# A minibinder interface with the SH2 domain of mouse SH2 domain-containing protein 4B

The surface covered by the binder ran across the strands of an SH2 domain and onto the neighboring loops and a helix, mixing charged side chains, hydrophobic patches and exposed backbone. The domain came from mouse SH2 domain-containing protein 4B, and the binder was a helical miniprotein of 94 residues. All structures, and every gain, loss or retention of binding, were computed rather than measured.

Target sequence: WFHGIISRESAEDLLENMTEGAFLVRVSEKIWGYTLSYRLQRGFKHFLVDASGDFYSFLGVDPNRHATLTDLIDFHKEEIITVSGGELLQEPC

Starting binder sequence: NRIKLLKKIFEEVAKEIKGYSKIFKELEQDAIDAAKNIEEQQGSPITKEELIEMLKKMLKNTKIRIKNSSPKDKIIDNEIITILKLLIKKLEAQ

Folding the sequences together gives this model.
């Protein structure tokens, strides 16, 4: 699921033909650290990873403190990211 | 709503820095995505105080990244820091 340095547009192209729950993690080309890109039924979502506190979380949405990026990803295979969105990480891209 | 306020403040900063670079556009999109994700987590519109908190976390993450950035990437990271500081200042003045 880790794709390194790819753009938002490239991440969406990779996920285009996948089903809801498909995901990848990328490094922004110029701006942000890690970003999770997620396939909706229609369209995509992008979640910034907050690494500022010596732990990993999705910025402003995940209250849990994960020791590694892998722990953050593995946690959200079984726990939704947002209450309203109900996002579960199902298919690694 | 506050996401429209965020977009307005981005436009004001763009005029002040006399630019709307690719870096600026990507930062704006990231901020809008984050604000929308916060609204979906809490089930209610994001407040001004929550927008300021979000931008402060983005600023803190950028300051951590710049410590290990190449000289070329440090120029970009300093531009991002300047933009984020201006956005926070303008939101606090609202």
């Amino acid at each position: 699921w880790f794709h390194g340095i790819i753009s938002r547009e490239s991440a969406e192209d990779l996920l285009e033909n996948m089903t809801e729950g498909a995901f990848l993690v990328r490094v922004s080309e110029k701006i942000w650290g890690y970003t999770l890109s997620y396939r909706l039924q229609r369209g995509f979502k992008h979640f910034l990873v907050d690494a500022s506190g010596d732990f990993y979380s999705f910025l402003g949405v995940d209250p849990n403190r994960h020791a590694t990026l892998t722990d953050l990803i593995d946690f959200h295979k079984e726990e939704i990211i947002t209450v309203s969105g109900g996002e579960l990480l199902q298919e690694p891209c | 709503n506050r996401i429209k306020l965020l977009k307005k403040i981005f436009e004001e900063v763009a005029k002040e820095i006399k630019g709307y670079s690719k870096i600026f556009k990507e930062l704006e999109q990231d901020a809008i995505d984050a604000a929308k994700n916060i609204e979906e987590q809490q089930g209610s519109p994001i407040t001004k105080e929550e927008l300021i908190e979000m931008l402060k976390k983005m600023l803190k993450n950028t300051k951590i990244r710049i410590k290990n950035s190449s000289p070329k990437d440090k120029i970009i990271d300093n531009e991002i820091i300047t933009i984020l500081k201006l956005l926070i200042k303008k939101l606090e003045a609202q």

Each design was made by mutating the best binder so far and was compared with it. Mutations were carried forward only where stated.

## The central strands and adjoining loops

The first design combined Asn37Trp in helix 2 with Asn61Leu in helix 3. Asn37 had hydrogen-bonded to the backbone of target His46 and rested against Phe47, while Asn61 had bonded to target Asp50 and the backbone of Ala51 and Ser52. With the binder so modified, its predicted affinity fell sharply. No reliable bound arrangement emerged. Losing the amides' hydrogen bonds was a plausible cause, although the two effects could not be separated.

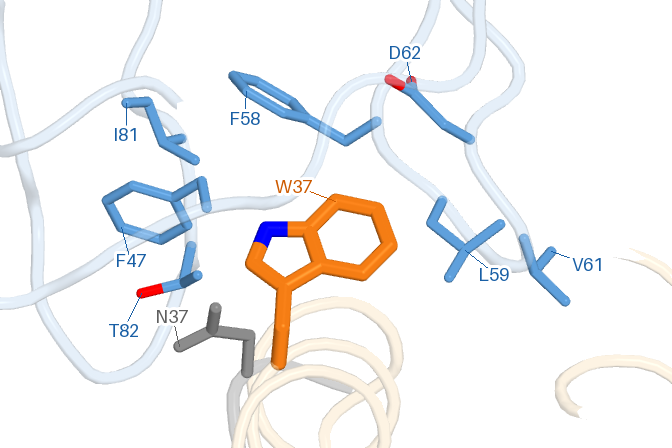
Asn37Trp near target Phe47, Leu59 and Val61, with the old side chain gray, the new one orange and target residues blue. Dashes in these pictures mark polar contacts in a single prediction; some don't hold up in repeat predictions, and the text doesn't count them.

Glu26Ile and Gln41Ser both lay in helix 2. Glu26 had touched target Ile31 near the similarly charged Glu29, and Gln41 had hydrogen-bonded to the backbone of target Val61 and Val83. In the prediction, this mutant looked like a wash. Ile26 still met Ile31, and Ser41 touched target Val61 and Thr82 without the hydrogen bonds. Either those bonds were dispensable, or relief of charge repulsion offset their loss.

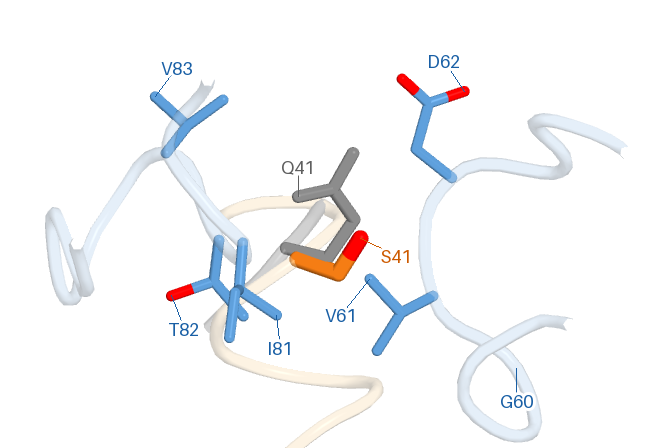
Gln41Ser beside target Val61, Thr82 and Val83.

In helix 3, Met58Tyr replaced a residue lying against target Leu48, and Arg65Ser replaced one that touched target Ile31 and Trp32 and bonded to the Trp32 backbone. Against the target, this variant was predicted to perform far worse than the best design so far. Tyr58 reached Ile31 and Leu48, while Ser65 retained only a touch on Trp32. Serine was probably too short to replace arginine, though the bulkier tyrosine may also have contributed.

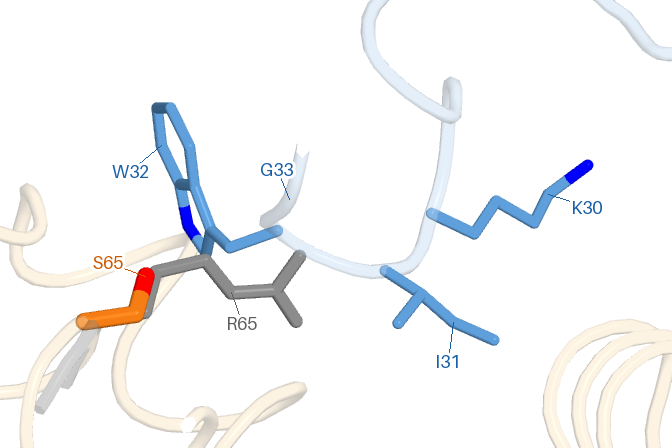
Arg65Ser beside target Ile31 and Trp32.

Glu40Phe altered a helix 2 residue that formed a salt bridge with target Lys45, touched Thr82 and sat near the negative Glu87. Relative to the best design so far, it made the modelled interaction neither stronger nor weaker. The ring lay against target Lys45, Thr82 and Ser84, and the binder's backbone bonds to Ser84 survived. New packing and reduced repulsion may have compensated for the salt bridge.

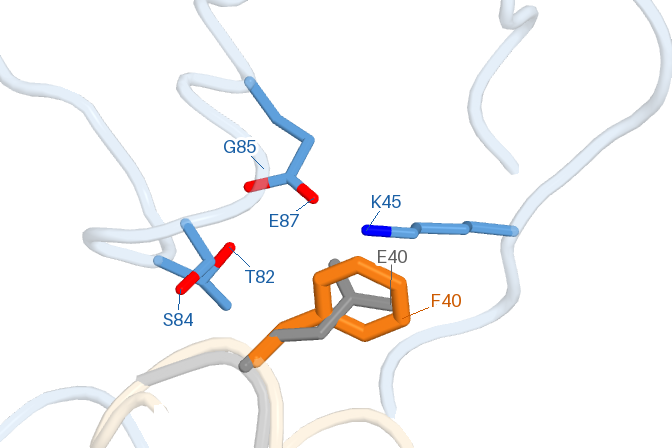
Glu40Phe among target Lys45, Thr82, Ser84 and Glu87.

Lys60Gln in helix 3 and Ile80Phe in helix 4 changed residues that touched target Ser52 and Ile31, respectively. With both mutations, the complex was expected to form about as readily as before. Both contacts persisted and Phe80 also reached target Lys30, but binder Glu26 lost its contact with Ile31, suggesting an even exchange.

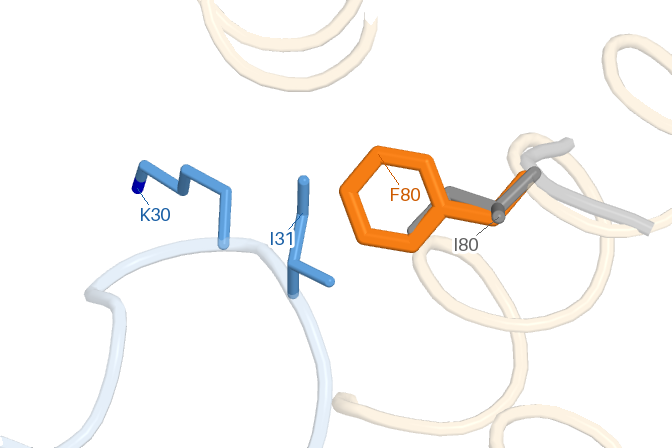
Ile80Phe beside target Lys30 and Ile31.

Gln29Phe and Asp30Val changed neighbors in helix 2, the former resting on target Arg8 and the latter on target Leu48. Through this pair of mutations, the binder's computed affinity dropped steeply. The binder could not be placed with confidence, so its new contacts were unknown. Removing a negative charge near Arg8 was one possible explanation.

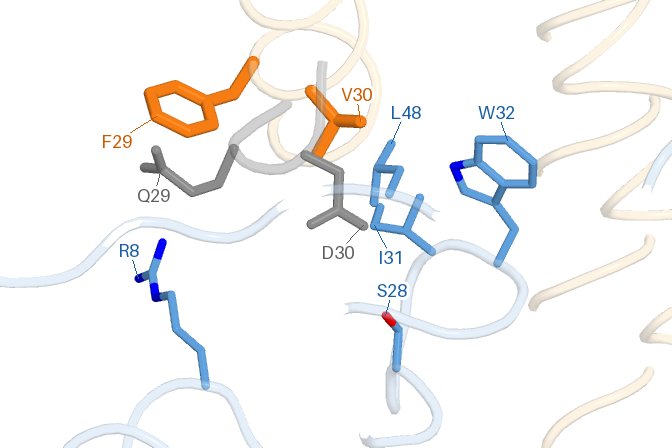
Asp30Val and Gln29Phe near target Arg8, Ile31 and Leu48.

## The loop around target Thr82

Gln41Val removed the amide that bonded to the backbone of target Val61 and Val83. Computationally, the mutant looked like a step backward. Val41 touched target Val61 and Thr82 without those bonds, and binder Glu40 lost both its Thr82 contact and its backbone-to-backbone bond with target Ser84. Because the Ser41 design had tolerated losing the amide, valine's branching close to the backbone may have been what disturbed the fit.

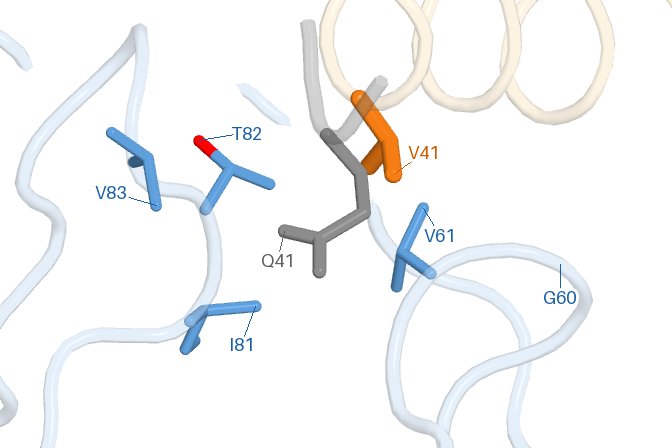
Gln41Val beside target Val61, Thr82 and Val83.

Glu40Ser shortened and neutralized the side chain that paired with target Lys45 near Glu87. The variant was predicted to perform better against the target than the best design so far, and it was carried forward. Ser40 hydrogen-bonded to target Lys45, Thr82 and the backbone of Gly85 while preserving the bonds to Ser84. Phenylalanine had also removed the charge without a gain, so the benefit probably came from a small hydroxyl fitting this polar loop.

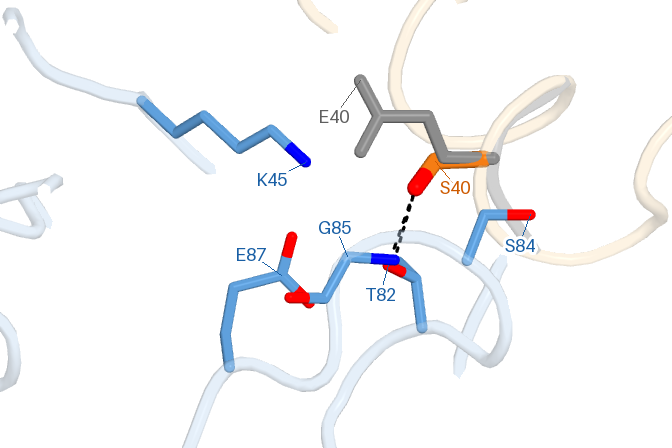
Glu40Ser among target Lys45, Thr82, Ser84 and Gly85.

## Target Arg8 and the loop around Ile31

The next design joined Gln29Tyr, at the contact with target Arg8, to Thr62Arg, at a helix 3 position with no consistent target partner. Relative to the best design so far, the pair made the predicted interaction stronger, and both mutations were kept. Tyr29 lay against Arg8, while Arg62 touched target Ile31 and bonded to the backbone of Lys30 and Ile31. Binder Lys60 and Ile64 lost contact with target Ser52, and binder Glu26 came near the like charge of target Glu9. Arginine's reach, an aromatic ring beside a cation, or both may have outweighed these costs.

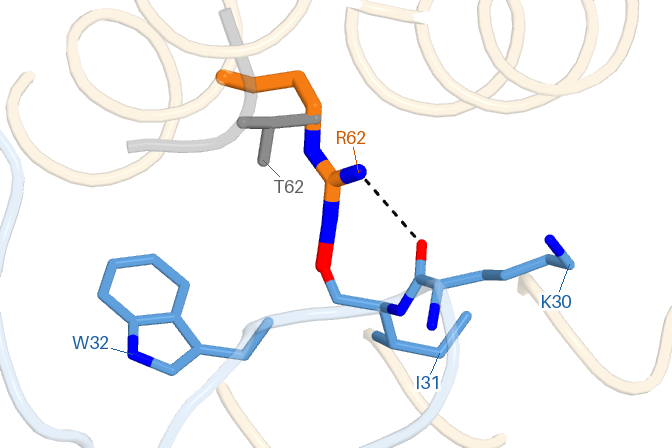
Thr62Arg beside target Lys30, Ile31 and Trp32.

Ile23Phe enlarged a helix 2 side chain that leaned on target Ile31. After this mutation, the complex was expected to form about as readily. Phe23 met the same residue and found no other partner, so the ring apparently added little.

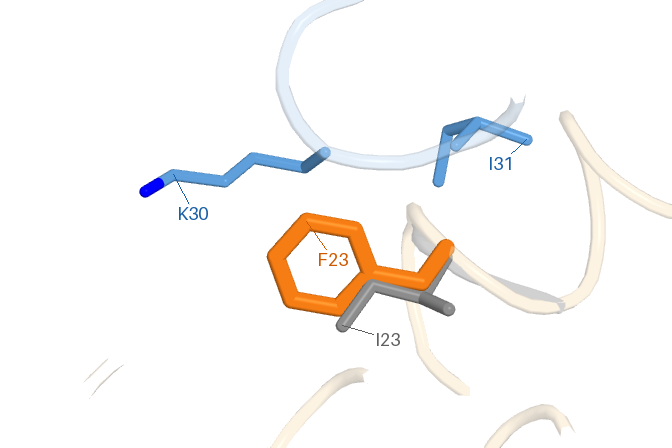
Ile23Phe near target Lys30 and Ile31.

Leu27Glu changed another helix 2 contact with target Ile31, and Asp73His changed a helix 4 residue salt-bridged to target Lys30. When the binder was modified in this way, its predicted affinity fell. Glu27 had no lasting target contact, His73 only grazed Lys30, and binder Arg62 lost its bond to the Lys30 backbone. The loss of hydrophobic cover, charge pairing or both probably loosened the hold on this loop.

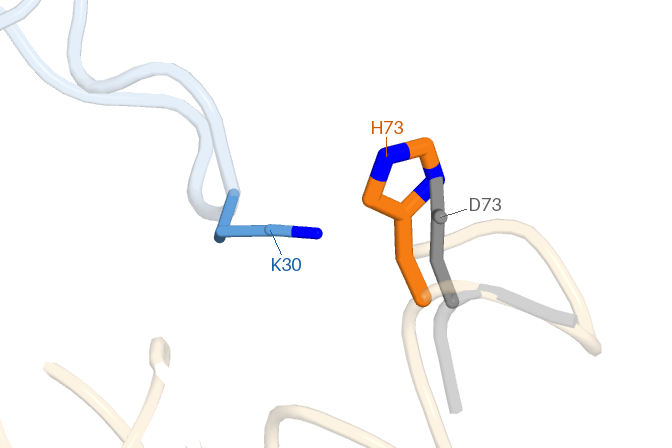
Asp73His beside target Lys30.

Asp33Leu and Ile38Met, both in helix 2, replaced a salt-bridge partner of target Arg8 and a residue resting on target Gly60, respectively. The mutant looked like a large step backward in the prediction. Leu33 settled against target His46 and Leu48, Met38 kept the Gly60 contact, and binder Ile76 parted from target Lys30. The missing salt bridge seemed the likeliest cause, although neither mutation was tested alone.

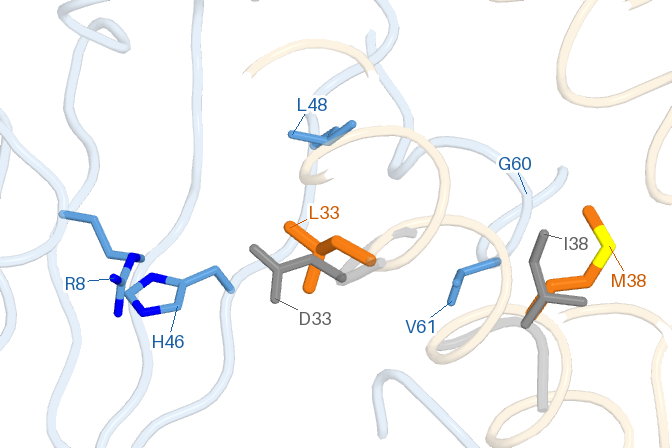
Asp33Leu and Ile38Met near target Arg8, His46, Leu48 and Gly60.

## From the target's Thr82 loop across the central strands

Ser40Glu was paired with Asn61Tyr. Ser40 had bonded to target Lys45, Thr82 and Gly85, while Asn61 at this stage touched target Trp32 and bonded to Ser52. Against the target, the variant was computed to perform worse than the best design so far. Glu40 regained the Lys45 salt bridge but again sat near target Glu87. Tyr61 bonded to the Trp32 backbone and contacted target Trp32, Ala51 and Ser52. Reversing the earlier serine gain could account for the decline, leaving tyrosine's effect uncertain.

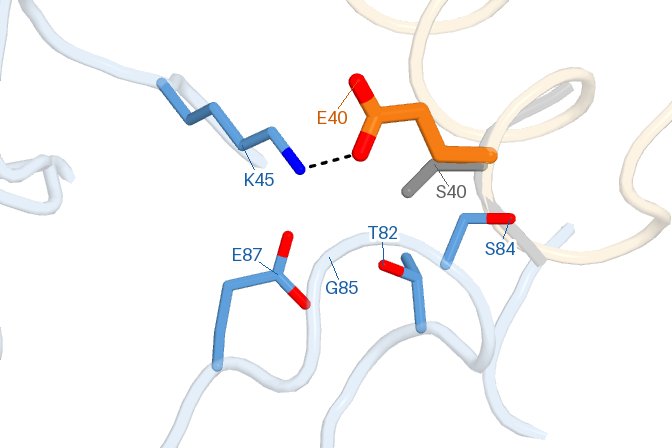
Ser40Glu among target Lys45, Thr82, Gly85 and Glu87.

Ser40Asn and Gln41Ile changed the same serine together with its neighbor, which touched target Val61 and Thr82 and bonded to the Val83 backbone. Relative to the best design so far, they made the modelled interaction much weaker. Of the serine's hydrogen bonds, Asn40 retained only the one from its backbone to the target Ser84 side chain. Ile41 touched target Gly60, Val61 and Thr82 without bonding to Val83. Asparagine may have been too large, and isoleucine shares valine's branching.

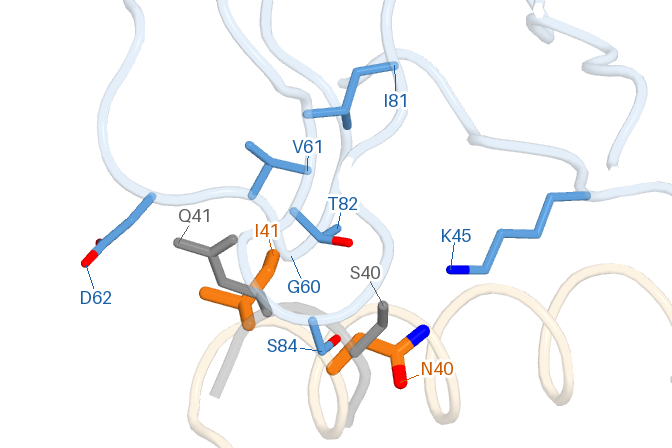
Ser40Asn and Gln41Ile near target Lys45, Val61, Thr82 and Ser84.

Arg2Gln altered a helix 1 residue with no persistent target contact, and Ala34Thr altered a helix 2 residue that only brushed target Leu48 and Leu59. With these mutations the complex was expected to form more readily, and both were carried forward. Thr34 sat against Leu59 and Gln2 remained unengaged, while binder Arg62 lost its packing against target Ile31 and binder Glu26 no longer lay near target Glu9. Better filling of the space beside Leu59 was the likelier explanation, but an indirect effect of Arg2Gln could not be excluded.

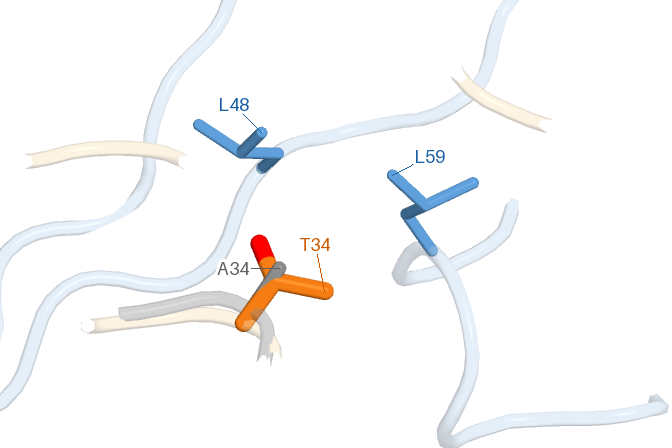
Ala34Thr beside target Leu48 and Leu59.

Ile23Phe, at the contact with target Ile31, was then combined with Asp30Lys. Asp30 by now formed a salt bridge with target Arg8 as well as touching Leu48. So modified, the binder lost a great deal of predicted affinity, and no dependable model of the complex was obtained. Since Ile23Phe alone had been neutral in an earlier design, placing a positive lysine beside Arg8 was probably responsible.

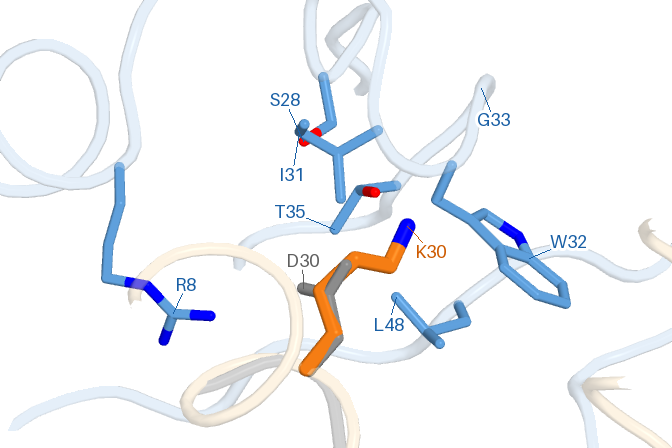
Asp30Lys, laid onto the earlier design's pose, near target Arg8, Ser28 and Leu48.

Gln41Ile and Asn61Lys replaced amides that bonded to the target's Val83 backbone and Asp50, respectively. In the prediction, this mutant looked like a major setback. Lys61 formed a salt bridge with Asp50 and bonded to target Ser52, while Ile41 touched target Val61 and Thr82 without the Val83 bond. Binder Ser40 lost its bonds to target Thr82 and Gly85, and binder Asp73 its salt bridge with target Lys30. A branched residue at position 41 again appeared to unsettle its neighbor, though Lys61 may have shared responsibility.

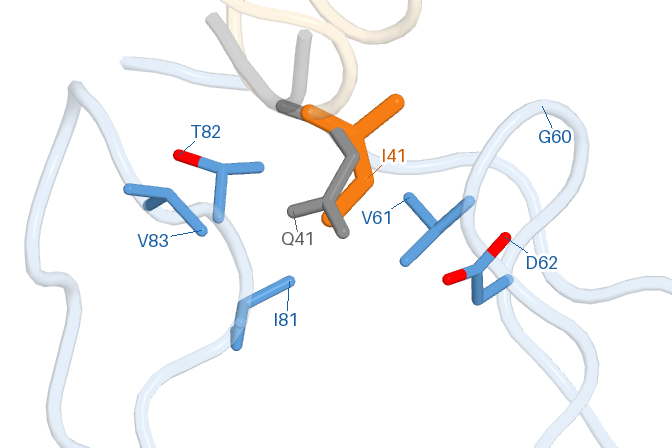
Gln41Ile beside target Val61, Thr82 and Val83.

## The interface as a whole

The best design overall carried Arg2Gln, Gln29Tyr, Ala34Thr, Glu40Ser and Thr62Arg. It was predicted to bind far better than the starting design, and its interface was modelled with confidence.

Final binder sequence: NQIKLLKKIFEEVAKEIKGYSKIFKELEYDAIDTAKNIESQQGSPITKEELIEMLKKMLKNRKIRIKNSSPKDKIIDNEIITILKLLIKKLEAQ

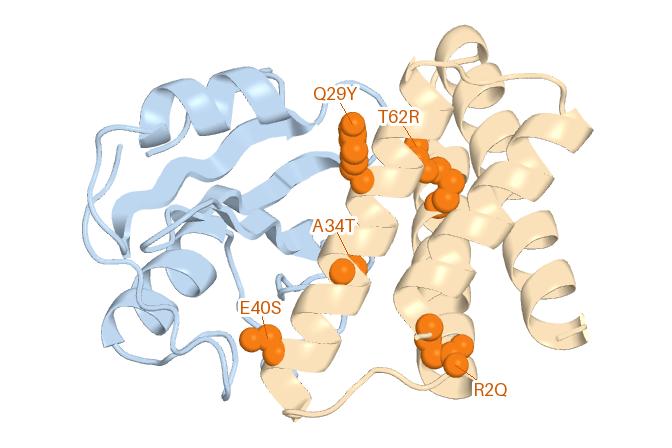
The final complex, with the target pale blue, the binder pale orange and side chains that differ from the start as orange spheres.

The predictions favored an interface carried mainly by binder helix 2, with aspartates at positions 30 and 33 facing target Arg8, asparagine at 37 bonding to the target's His46 backbone, and serine at 40 fitting its Thr82 loop. Only the serine's gain was isolated by a single mutation. Glutamine suited position 41, while threonine at 34 and tyrosine at 29 each belonged to an improved pair. Around target Lys30, Ile31 and Trp32, the favored binder offered hydrophobic residues at 23 and 27, arginines at 62 and 65 to reach exposed backbone, and aspartate at 73. Nearby, it kept asparagine at 61 beside target Asp50.

Phenylalanine at binder positions 23, 40 or 80 brought no evident gain. The predictions disfavored valine or isoleucine at 41 and, on the evidence of paired mutations, hydrophobic or positive replacements for the aspartates facing Arg8, as well as hydrophobic replacements for the asparagines at 37 and 61.